Biochemist: The target is aminopeptidase N from Percomorphaceae, possibly just one domain of it: MVSYGKLGYLSYTLNSTLIRKQDASFVITAVASNRVGHDLAWDFVREHWEYMFTEYGVGSFSFSSIISGVTAHLSTPAELQQLEEFVEEHGGAAGLGSATLAVQQALERTRINIQWLQDNQQELYNWFNSHLDRSS

The starting design is an 86-residue minibinder: SAEEEEEIERIVIALAGRLRNAAERLQRRRANGDSSEDIEEDEEEIRELARKLREILKKLEGSDSEEAKELRRIVRIMIRFAEIQL

Co-folded model of the target and the binder:
């Protein structure tokens, strides 16, 4: 299945002999380019946090890019909760390192998307109901 | 022209119907853990709909009528809604 292929490709980023460190962010963000791969990549980064944190250097641009890429489409309260739990788990004494700003931006972006849906989704569905499903 | 705007509105209504259906089906398929091929099919439909809605938005940008202004507003909402689904 396509999902198994994407998961295998992601796992190659755990071995710098297979995928160079400077290429890992491209691989992970490429997998994250659609919603199916996005969920896989987000789960992968959370599962392998210690490896990502130690191997990509807390002060590297690649680590920040990875976090931005795998959180780009978070837009539901459940996804916000996942991100908040991630921050609570890893934001302590060791911190989030160079990913700190990317994570804060992901939190803000996700809250904005949730708010936009709350402000506009009902109006949109009311418009749909007025124009698509009218009972006469 | 009023005839063009009425025709554009009919197209928007048709695209809106497709968007509502695709978005609801995608949400259901993601919740059920359906195959990546099924999910990608719905994502591609939503991408195509967003592209078509953007073309319509450009056709409406030259019009100053109140009907065109309202139609542009709802089309912009549809586009942003589609983008969030992806």

How does it sit?

Structural biologist: The structures and binding effects here all come from calculation, not experiment. The binder has three helices. On the first, Ile13, Ala16 and Arg20 lie against the target's Trp127, Phe128 and His131, while Arg30 sits near the like-charged target Arg35. On the second, Ser36 and Ile39 meet target Val36. The third lays Ile74, Ile77, Met78, Arg80, Phe81 and Ile84 along the target's Trp116, Leu117, Leu124, Tyr125 and Trp127, and its Arg73 forms a salt bridge with target Glu123.

Biochemist: The first round changes the binder by Arg80→Glu + Phe81→Leu. What happens?

Structural biologist: Computed binding goes down sharply. Both original residues rest on target Trp116, and Phe81 also reaches Leu124 and Tyr125. The variant cannot be placed reliably, so its contacts are unknown. Shortening both side chains may strip cover from this aromatic patch. The starting design remains the parent, the best so far and the base for further swaps.

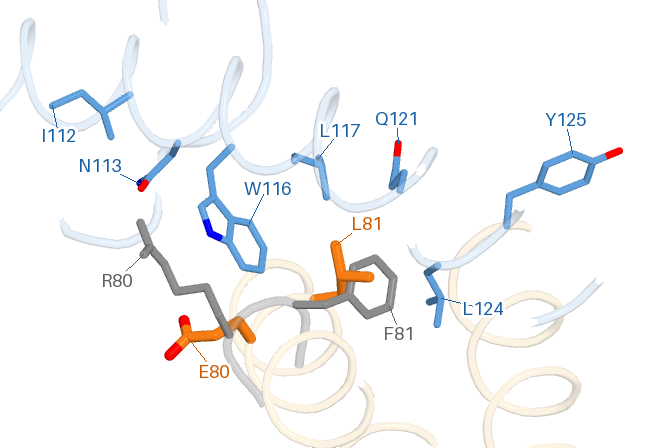
Arg80→Glu + Phe81→Leu near target Trp116, Leu124 and Tyr125, with old side chains gray, new ones orange and target residues blue. Throughout, dashed lines are the polar contacts of just the one model drawn; some don't hold up in repeat predictions, and the text doesn't count them.

Biochemist: What about Glu40→Asp + Arg80→Tyr?

Structural biologist: The pair is expected to hurt and is dropped. In the parent, Glu40 on the second helix only grazes target Asn34, while Arg80 lies on Trp116. Again no trustworthy pose emerges, so contacts cannot tell us which swap is responsible.

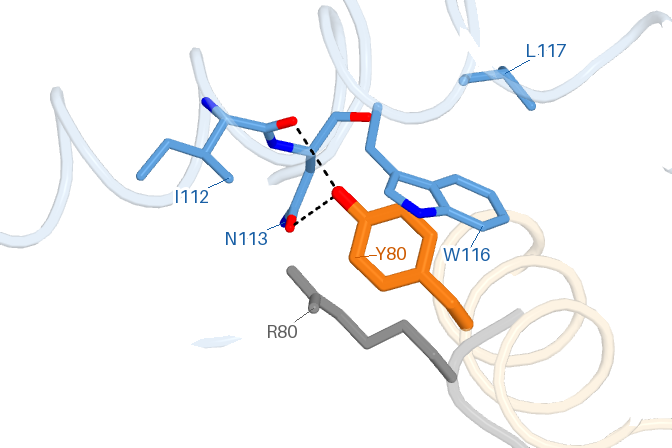
Arg80→Tyr beside target Asn113 and Trp116.

Biochemist: And Phe81→Tyr + Ile84→Leu?

Structural biologist: This outperforms the parent in silico and replaces it. Tyr81 keeps a ring against target Trp116 and Leu124, trading Tyr125 for Gln121. Leu84 holds on to Trp116 and Leu117 and adds Asn113. Leucine branches farther from the backbone than isoleucine, which may fit better here, though the swaps arrive together.

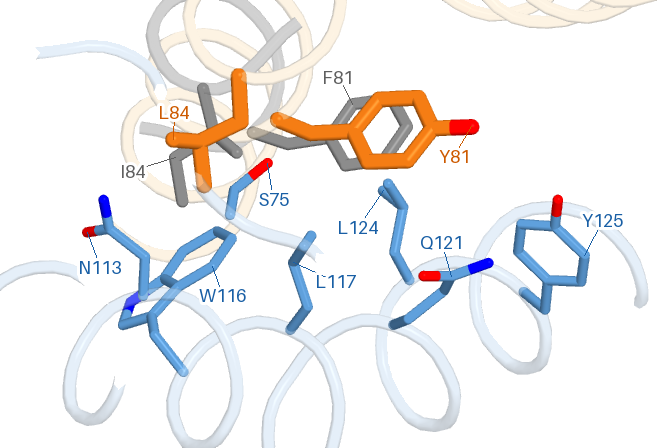
Phe81→Tyr + Ile84→Leu among target Asn113, Trp116, Leu117, Gln121 and Leu124.

Biochemist: What does Glu40→Lys do?

Structural biologist: Computed binding stays about level, and Glu40 stays. Neither side chain makes a lasting contact with the target in this design, so the reversed charge probably has little to act on.

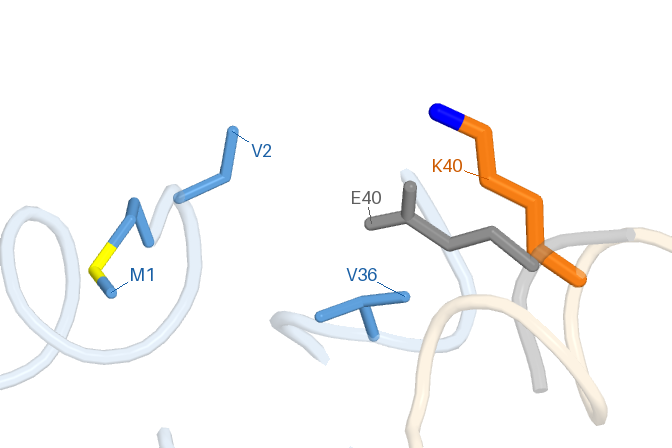
Glu40→Lys with target Met1, Val2 and Val36.

Biochemist: Next is Ile13→Val + Arg80→Tyr.

Structural biologist: The predicted effect is negative, so neither is kept. Val13 retains target His131 and adds Trp127, while Tyr80, like the parent's arginine, hydrogen-bonds to Asn113 and leans on Trp116. Those contacts don't explain the decline. Tyr80 has now appeared in two losing pairs, which makes it suspect without isolating it.

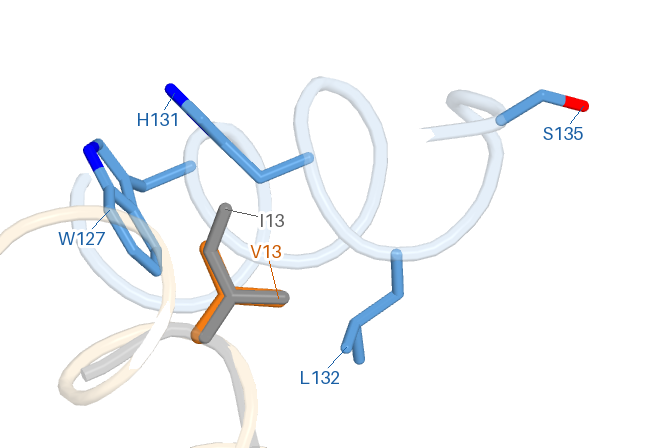
Ile13→Val near target Trp127 and His131.

Biochemist: How about Ile13→Lys + Leu86→Ala?

Structural biologist: Together they are predicted to strengthen binding, and both carry forward. Lys13 extends from target His131 to Leu132; lysine's long stem can lie on a hydrophobic surface while its charge stays in water. Ala86, at the binder's tail, brushes Arg35 as the leucine did, and also His73. Elsewhere, binder Ala16 gains Leu132, Glu40 pairs with target Lys6, and the backbone of Leu84 hydrogen-bonds to Arg35. The benefit may come from that wider settling.

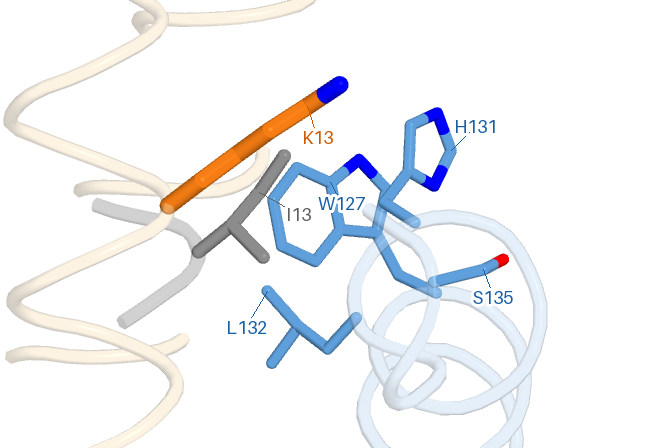
Ile13→Lys alongside target His131 and Leu132.

Biochemist: What comes of Ser36→Val + Tyr81→Phe?

Structural biologist: The predicted effect is neutral, and the parent stands. Binder Ser36 only skims target Val36, whereas valine settles against it and Val2. Phe81 gives up Leu117 and the hydrogen bond that Tyr81 makes to Tyr125 in this parent. A gain and a loss could be cancelling, or both could be unimportant.

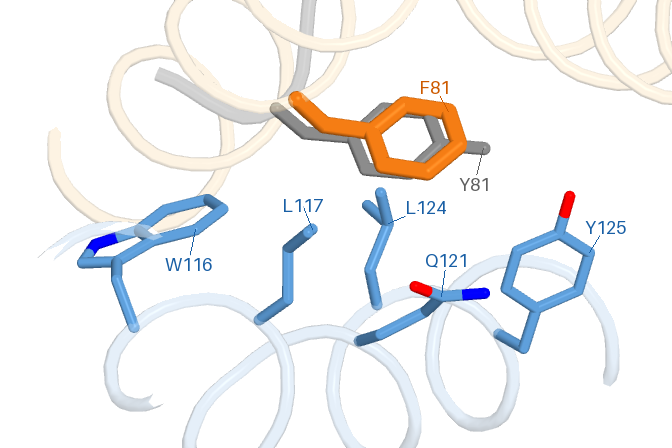
Tyr81→Phe near target Trp116, Leu117 and Tyr125.

Biochemist: And Tyr81→Phe alone?

Structural biologist: Computed binding is again about the same, so Tyr81 remains. The ring still meets target Trp116, Gln121, Leu124 and Tyr125. Losing the hydroxyl's hydrogen bond, along with a backbone bond between binder Gln85 and target Arg35, has no evident cost. I infer that the hydroxyl is dispensable, and that valine at binder position 36 added little.

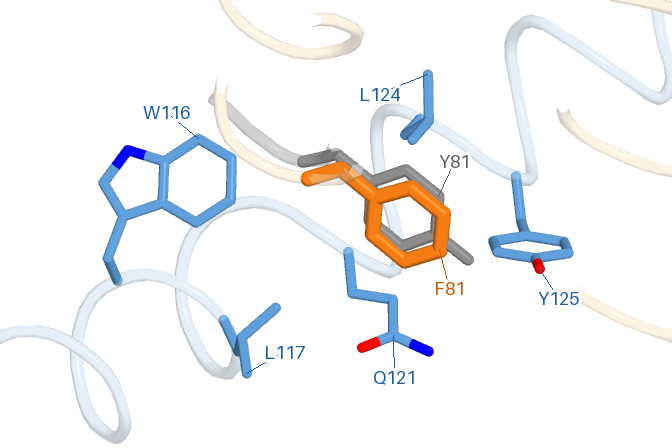
Tyr81→Phe amid target Trp116, Gln121, Leu124 and Tyr125.

Biochemist: What about Arg20→Glu + Arg80→His?

Structural biologist: It matches the parent in silico and isn't adopted. Glu20 turns a like-charge encounter with target Arg134 into a salt bridge, keeping Phe128 but losing Leu132. His80 stays on Trp116 and hydrogen-bonds to it, while binder Tyr81 loses its bond to Tyr125. Better charge pairing may simply be offset by those losses.

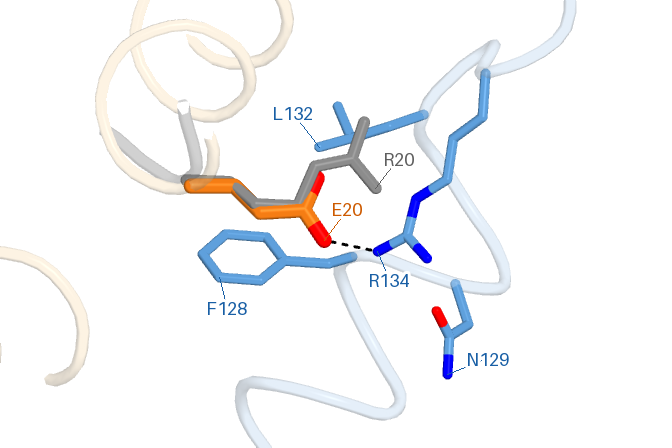
Arg20→Glu near target Phe128, Leu132 and Arg134.

Biochemist: Now Ala23→Leu.

Structural biologist: That is expected to help, and Leu23 joins the parent. Alanine on the first helix has no steady partner, but leucine reaches target Phe128, plausibly burying more of its ring. The interface also shifts: binder Arg20 hydrogen-bonds to the backbone of Asp133, Gln27 to Tyr125, and the backbone of Ala86 to that of Arg35. Meanwhile binder Ala16 leaves Phe128, and Tyr81 and Gln85 lose their bonds to Tyr125 and Arg35. The swap earns the credit, though its effect may be partly indirect.

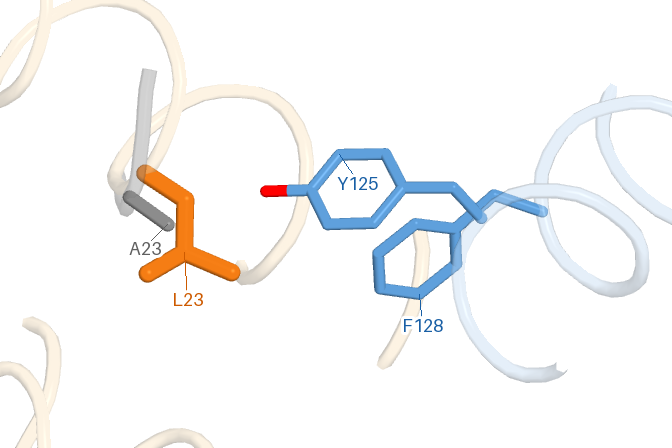
Ala23→Leu beside target Tyr125 and Phe128.

Biochemist: What does Lys13→Ser + Glu43→Ala give?

Structural biologist: There is no clear change in computed binding, and the parent is retained. Ser13 leaves target His131 and hardly reaches Leu132. Ala43 gives up the glutamate's packing and hydrogen bonds to the backbone of target Arg35 and Val36, and binder Gln27 lets go of Tyr125. The contacts don't explain why so much loss is tolerated.

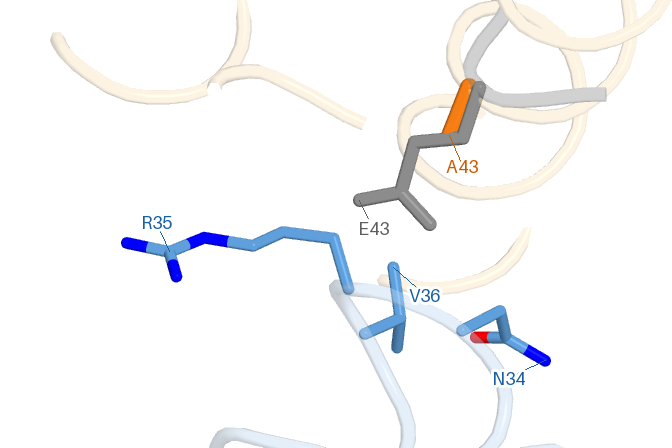
Glu43→Ala near target Asn34, Arg35 and Val36.

Biochemist: And Ile77→Lys?

Structural biologist: The predicted effect is neutral, so it isn't taken up. Lysine keeps target Trp116 and Asn120 and loses Leu124, while adding a hydrogen bond to Asn120 and a salt bridge with Glu123. Binder Ala16 and Met78 gain Phe128 as Leu23 loses it. This looks like an even trade of hydrophobic contact for polar contact.

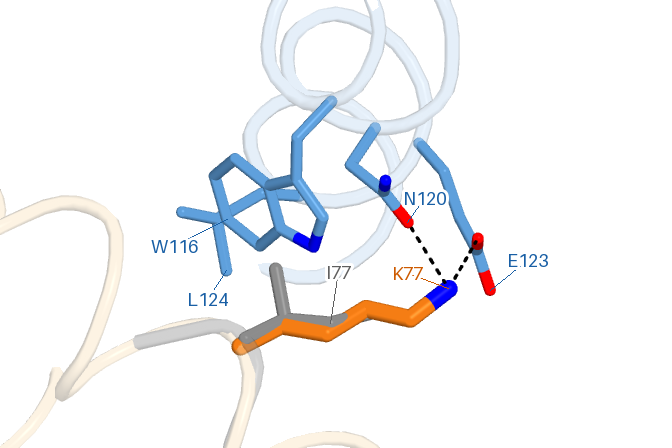
Ile77→Lys among target Trp116, Asn120, Glu123 and Leu124.

Biochemist: How does Ser35→Ile + Arg73→Met fare?

Structural biologist: It is expected neither to help nor to hurt, and is set aside. In a binder loop, Ile35 rests against target Met1, which serine scarcely meets. Met73 forfeits the salt bridge to Glu123 and finds no replacement. Either these effects balance or both contacts are minor.

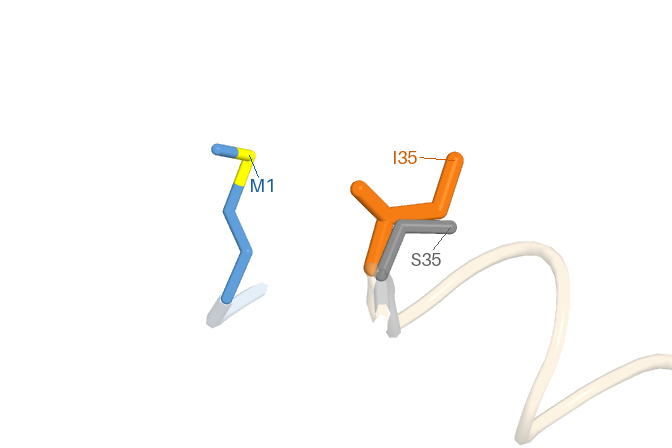
Ser35→Ile next to target Met1.

Biochemist: What about Ser36→Phe?

Structural biologist: Computed binding holds steady, and Ser36 stays. The ring makes fuller contact with target Ser3 and Val36, and binder Arg47 gains a hydrogen bond to the backbone of Ser33. However, binder Gln27 loses Tyr125 and Glu40 loses target Val36. As with valine, extra hydrophobic bulk seems to buy little here.

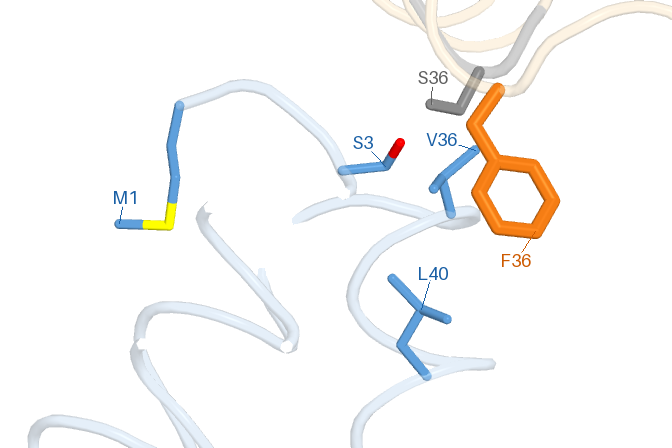
Ser36→Phe near target Met1, Ser3 and Val36.

Biochemist: Next, Ile74→Tyr + Leu84→Trp.

Structural biologist: This underperforms in silico and is discarded. Tyr74 keeps target Trp127 and hydrogen-bonds to Glu123, but leaves Leu124. Trp84 keeps Leu117 and the backbone bond to Arg35, yet loses Asn113 and Trp116. Binder Met78 takes over Phe128 from Leu23, and Tyr81 bonds to Gln121. Large rings may fit these sites less well than branched aliphatic chains, though either swap could be the cause.

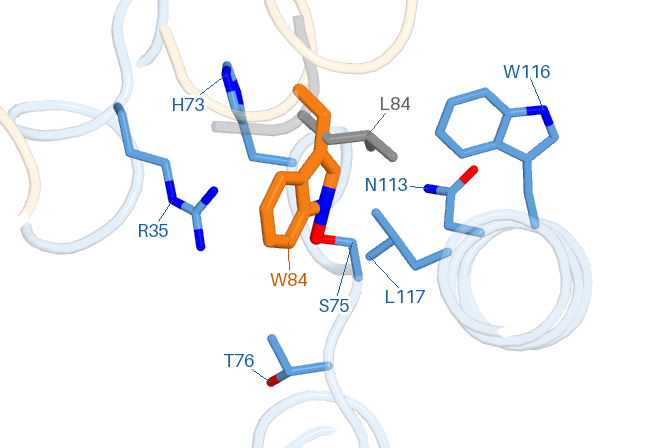
Leu84→Trp near target Arg35, Asn113, Trp116 and Leu117.

Biochemist: And Arg20→Trp + Leu84→Pro?

Structural biologist: They are predicted to weaken binding severely, and both are rejected. No dependable pose remains. The parent uses Arg20 against target Phe128, Leu132 and Asp133, and Leu84 against Asn113, Trp116, Leu117 and Arg35. Proline lacks the amide hydrogen a helix needs and could distort the end of the third helix, but tryptophan may contribute too.

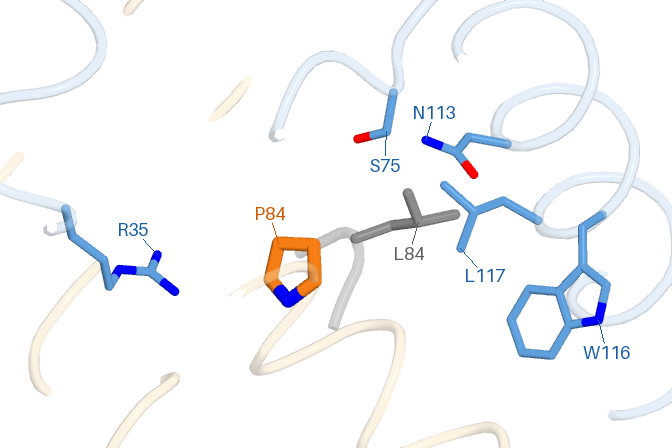
Leu84→Pro beside target Arg35, Asn113, Trp116 and Leu117.

Biochemist: What follows from Arg20→Ile + Met78→Phe?

Structural biologist: Computed binding goes down, so the parent is unchanged. Ile20 keeps target Phe128 but exchanges Leu132 and the Asp133 hydrogen bond for Leu124 and Tyr125. Phe78 adds Leu124 to methionine's Trp127 contact. Binder Lys13 and Ala16 both lose Leu132, Ala16 also loses Trp127, and Glu70 approaches the like-charged target Glu123. The first helix appears to slip, perhaps outweighing the new packing.

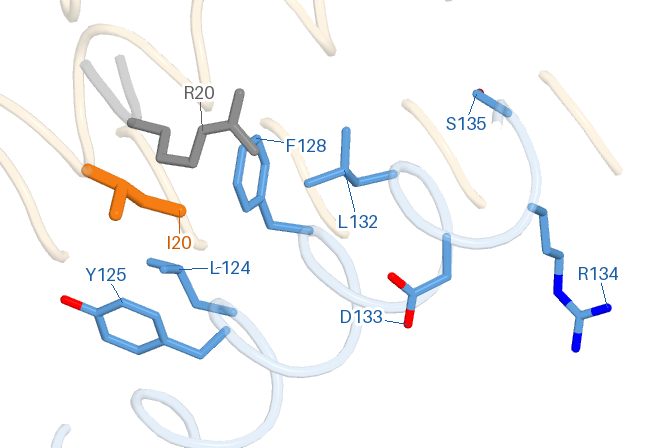
Arg20→Ile with target Leu124, Tyr125, Phe128, Leu132 and Asp133.

Biochemist: How about Glu44→Asn + Ile77→Lys?

Structural biologist: The predicted effect is positive, and both enter the parent. On the second helix, Asn44 hydrogen-bonds to target Asn34, where glutamate had no stable partner. Lys77 again trades Leu124 for bonds to Asn120 and Glu123. Binder Arg47 bonds to the backbone of Ser33, and Met78 replaces Leu23 on Phe128. Because Lys77 alone was neutral on the same parent, Asn44 seems to make the difference, by itself or in cooperation with the lysine.

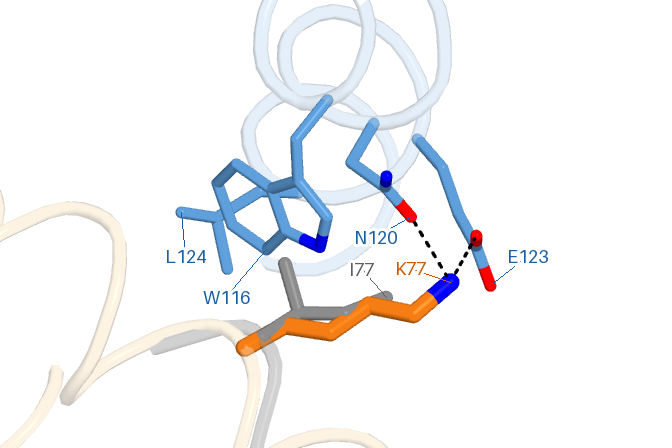
Ile77→Lys near target Trp116, Asn120 and Glu123.

Biochemist: And Gly17→Ile?

Structural biologist: It performs like the parent in silico, so Gly17 stays. Isoleucine on the first helix rests on target Leu132, which glycine only grazes, but binder Arg20 loses that same contact. One side chain apparently just displaces another.

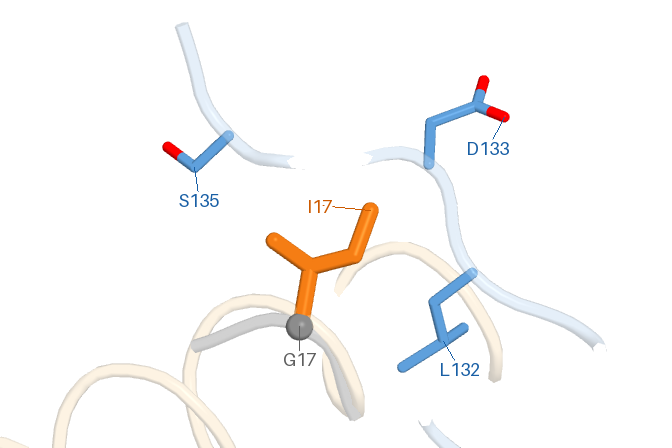
Gly17→Ile beside target Leu132 and Asp133.

Biochemist: Which design is best overall?

Structural biologist: The one carrying Ile13→Lys + Ala23→Leu + Glu44→Asn + Ile77→Lys + Phe81→Tyr + Ile84→Leu + Leu86→Ala. It far outperforms the starting design in silico, and its interface is modelled with confidence.

Its sequence is: SAEEEEEIERIVKALAGRLRNALERLQRRRANGDSSEDIEEDENEIRELARKLREILKKLEGSDSEEAKELRRIVRKMIRYAELQA

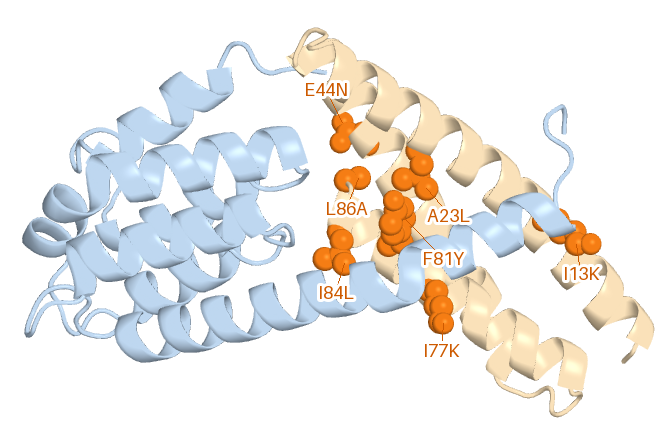
The whole final complex, with the target pale blue, the binder pale orange and side chains that differ from the start as orange spheres.

Biochemist: So what does this target want from a binder?

Structural biologist: The predictions favor hydrophobic cover over the target's Trp116, Leu117, Leu124, Trp127 and Phe128. The binder's third helix supplies it with moderately sized chains at 74 and 78, an aromatic ring at 81, with or without a hydroxyl, and leucine at 84. On the first helix, Ala16 and a long polar chain at 20 meet the patch running from target Trp127 to Arg134. Leucine at 23 is favored too, although its Phe128 contact doesn't persist.

Around that core, the predictions favor polar partners: binder Asn44 for target Asn34, Lys77 alongside it for target Asn120 and Glu123, and a tail whose backbone bonds to target Arg35. Binder positions 13, 43 and 73 seem more forgiving, and added bulk at 17, 35 or 36 brings no predicted gain.

The swaps to avoid, each seen only within a losing pair, are chiefly glutamate or tyrosine at 80, leucine at 81, proline or tryptophan at 84, large rings at 74 or 78, and hydrophobic replacements at 20.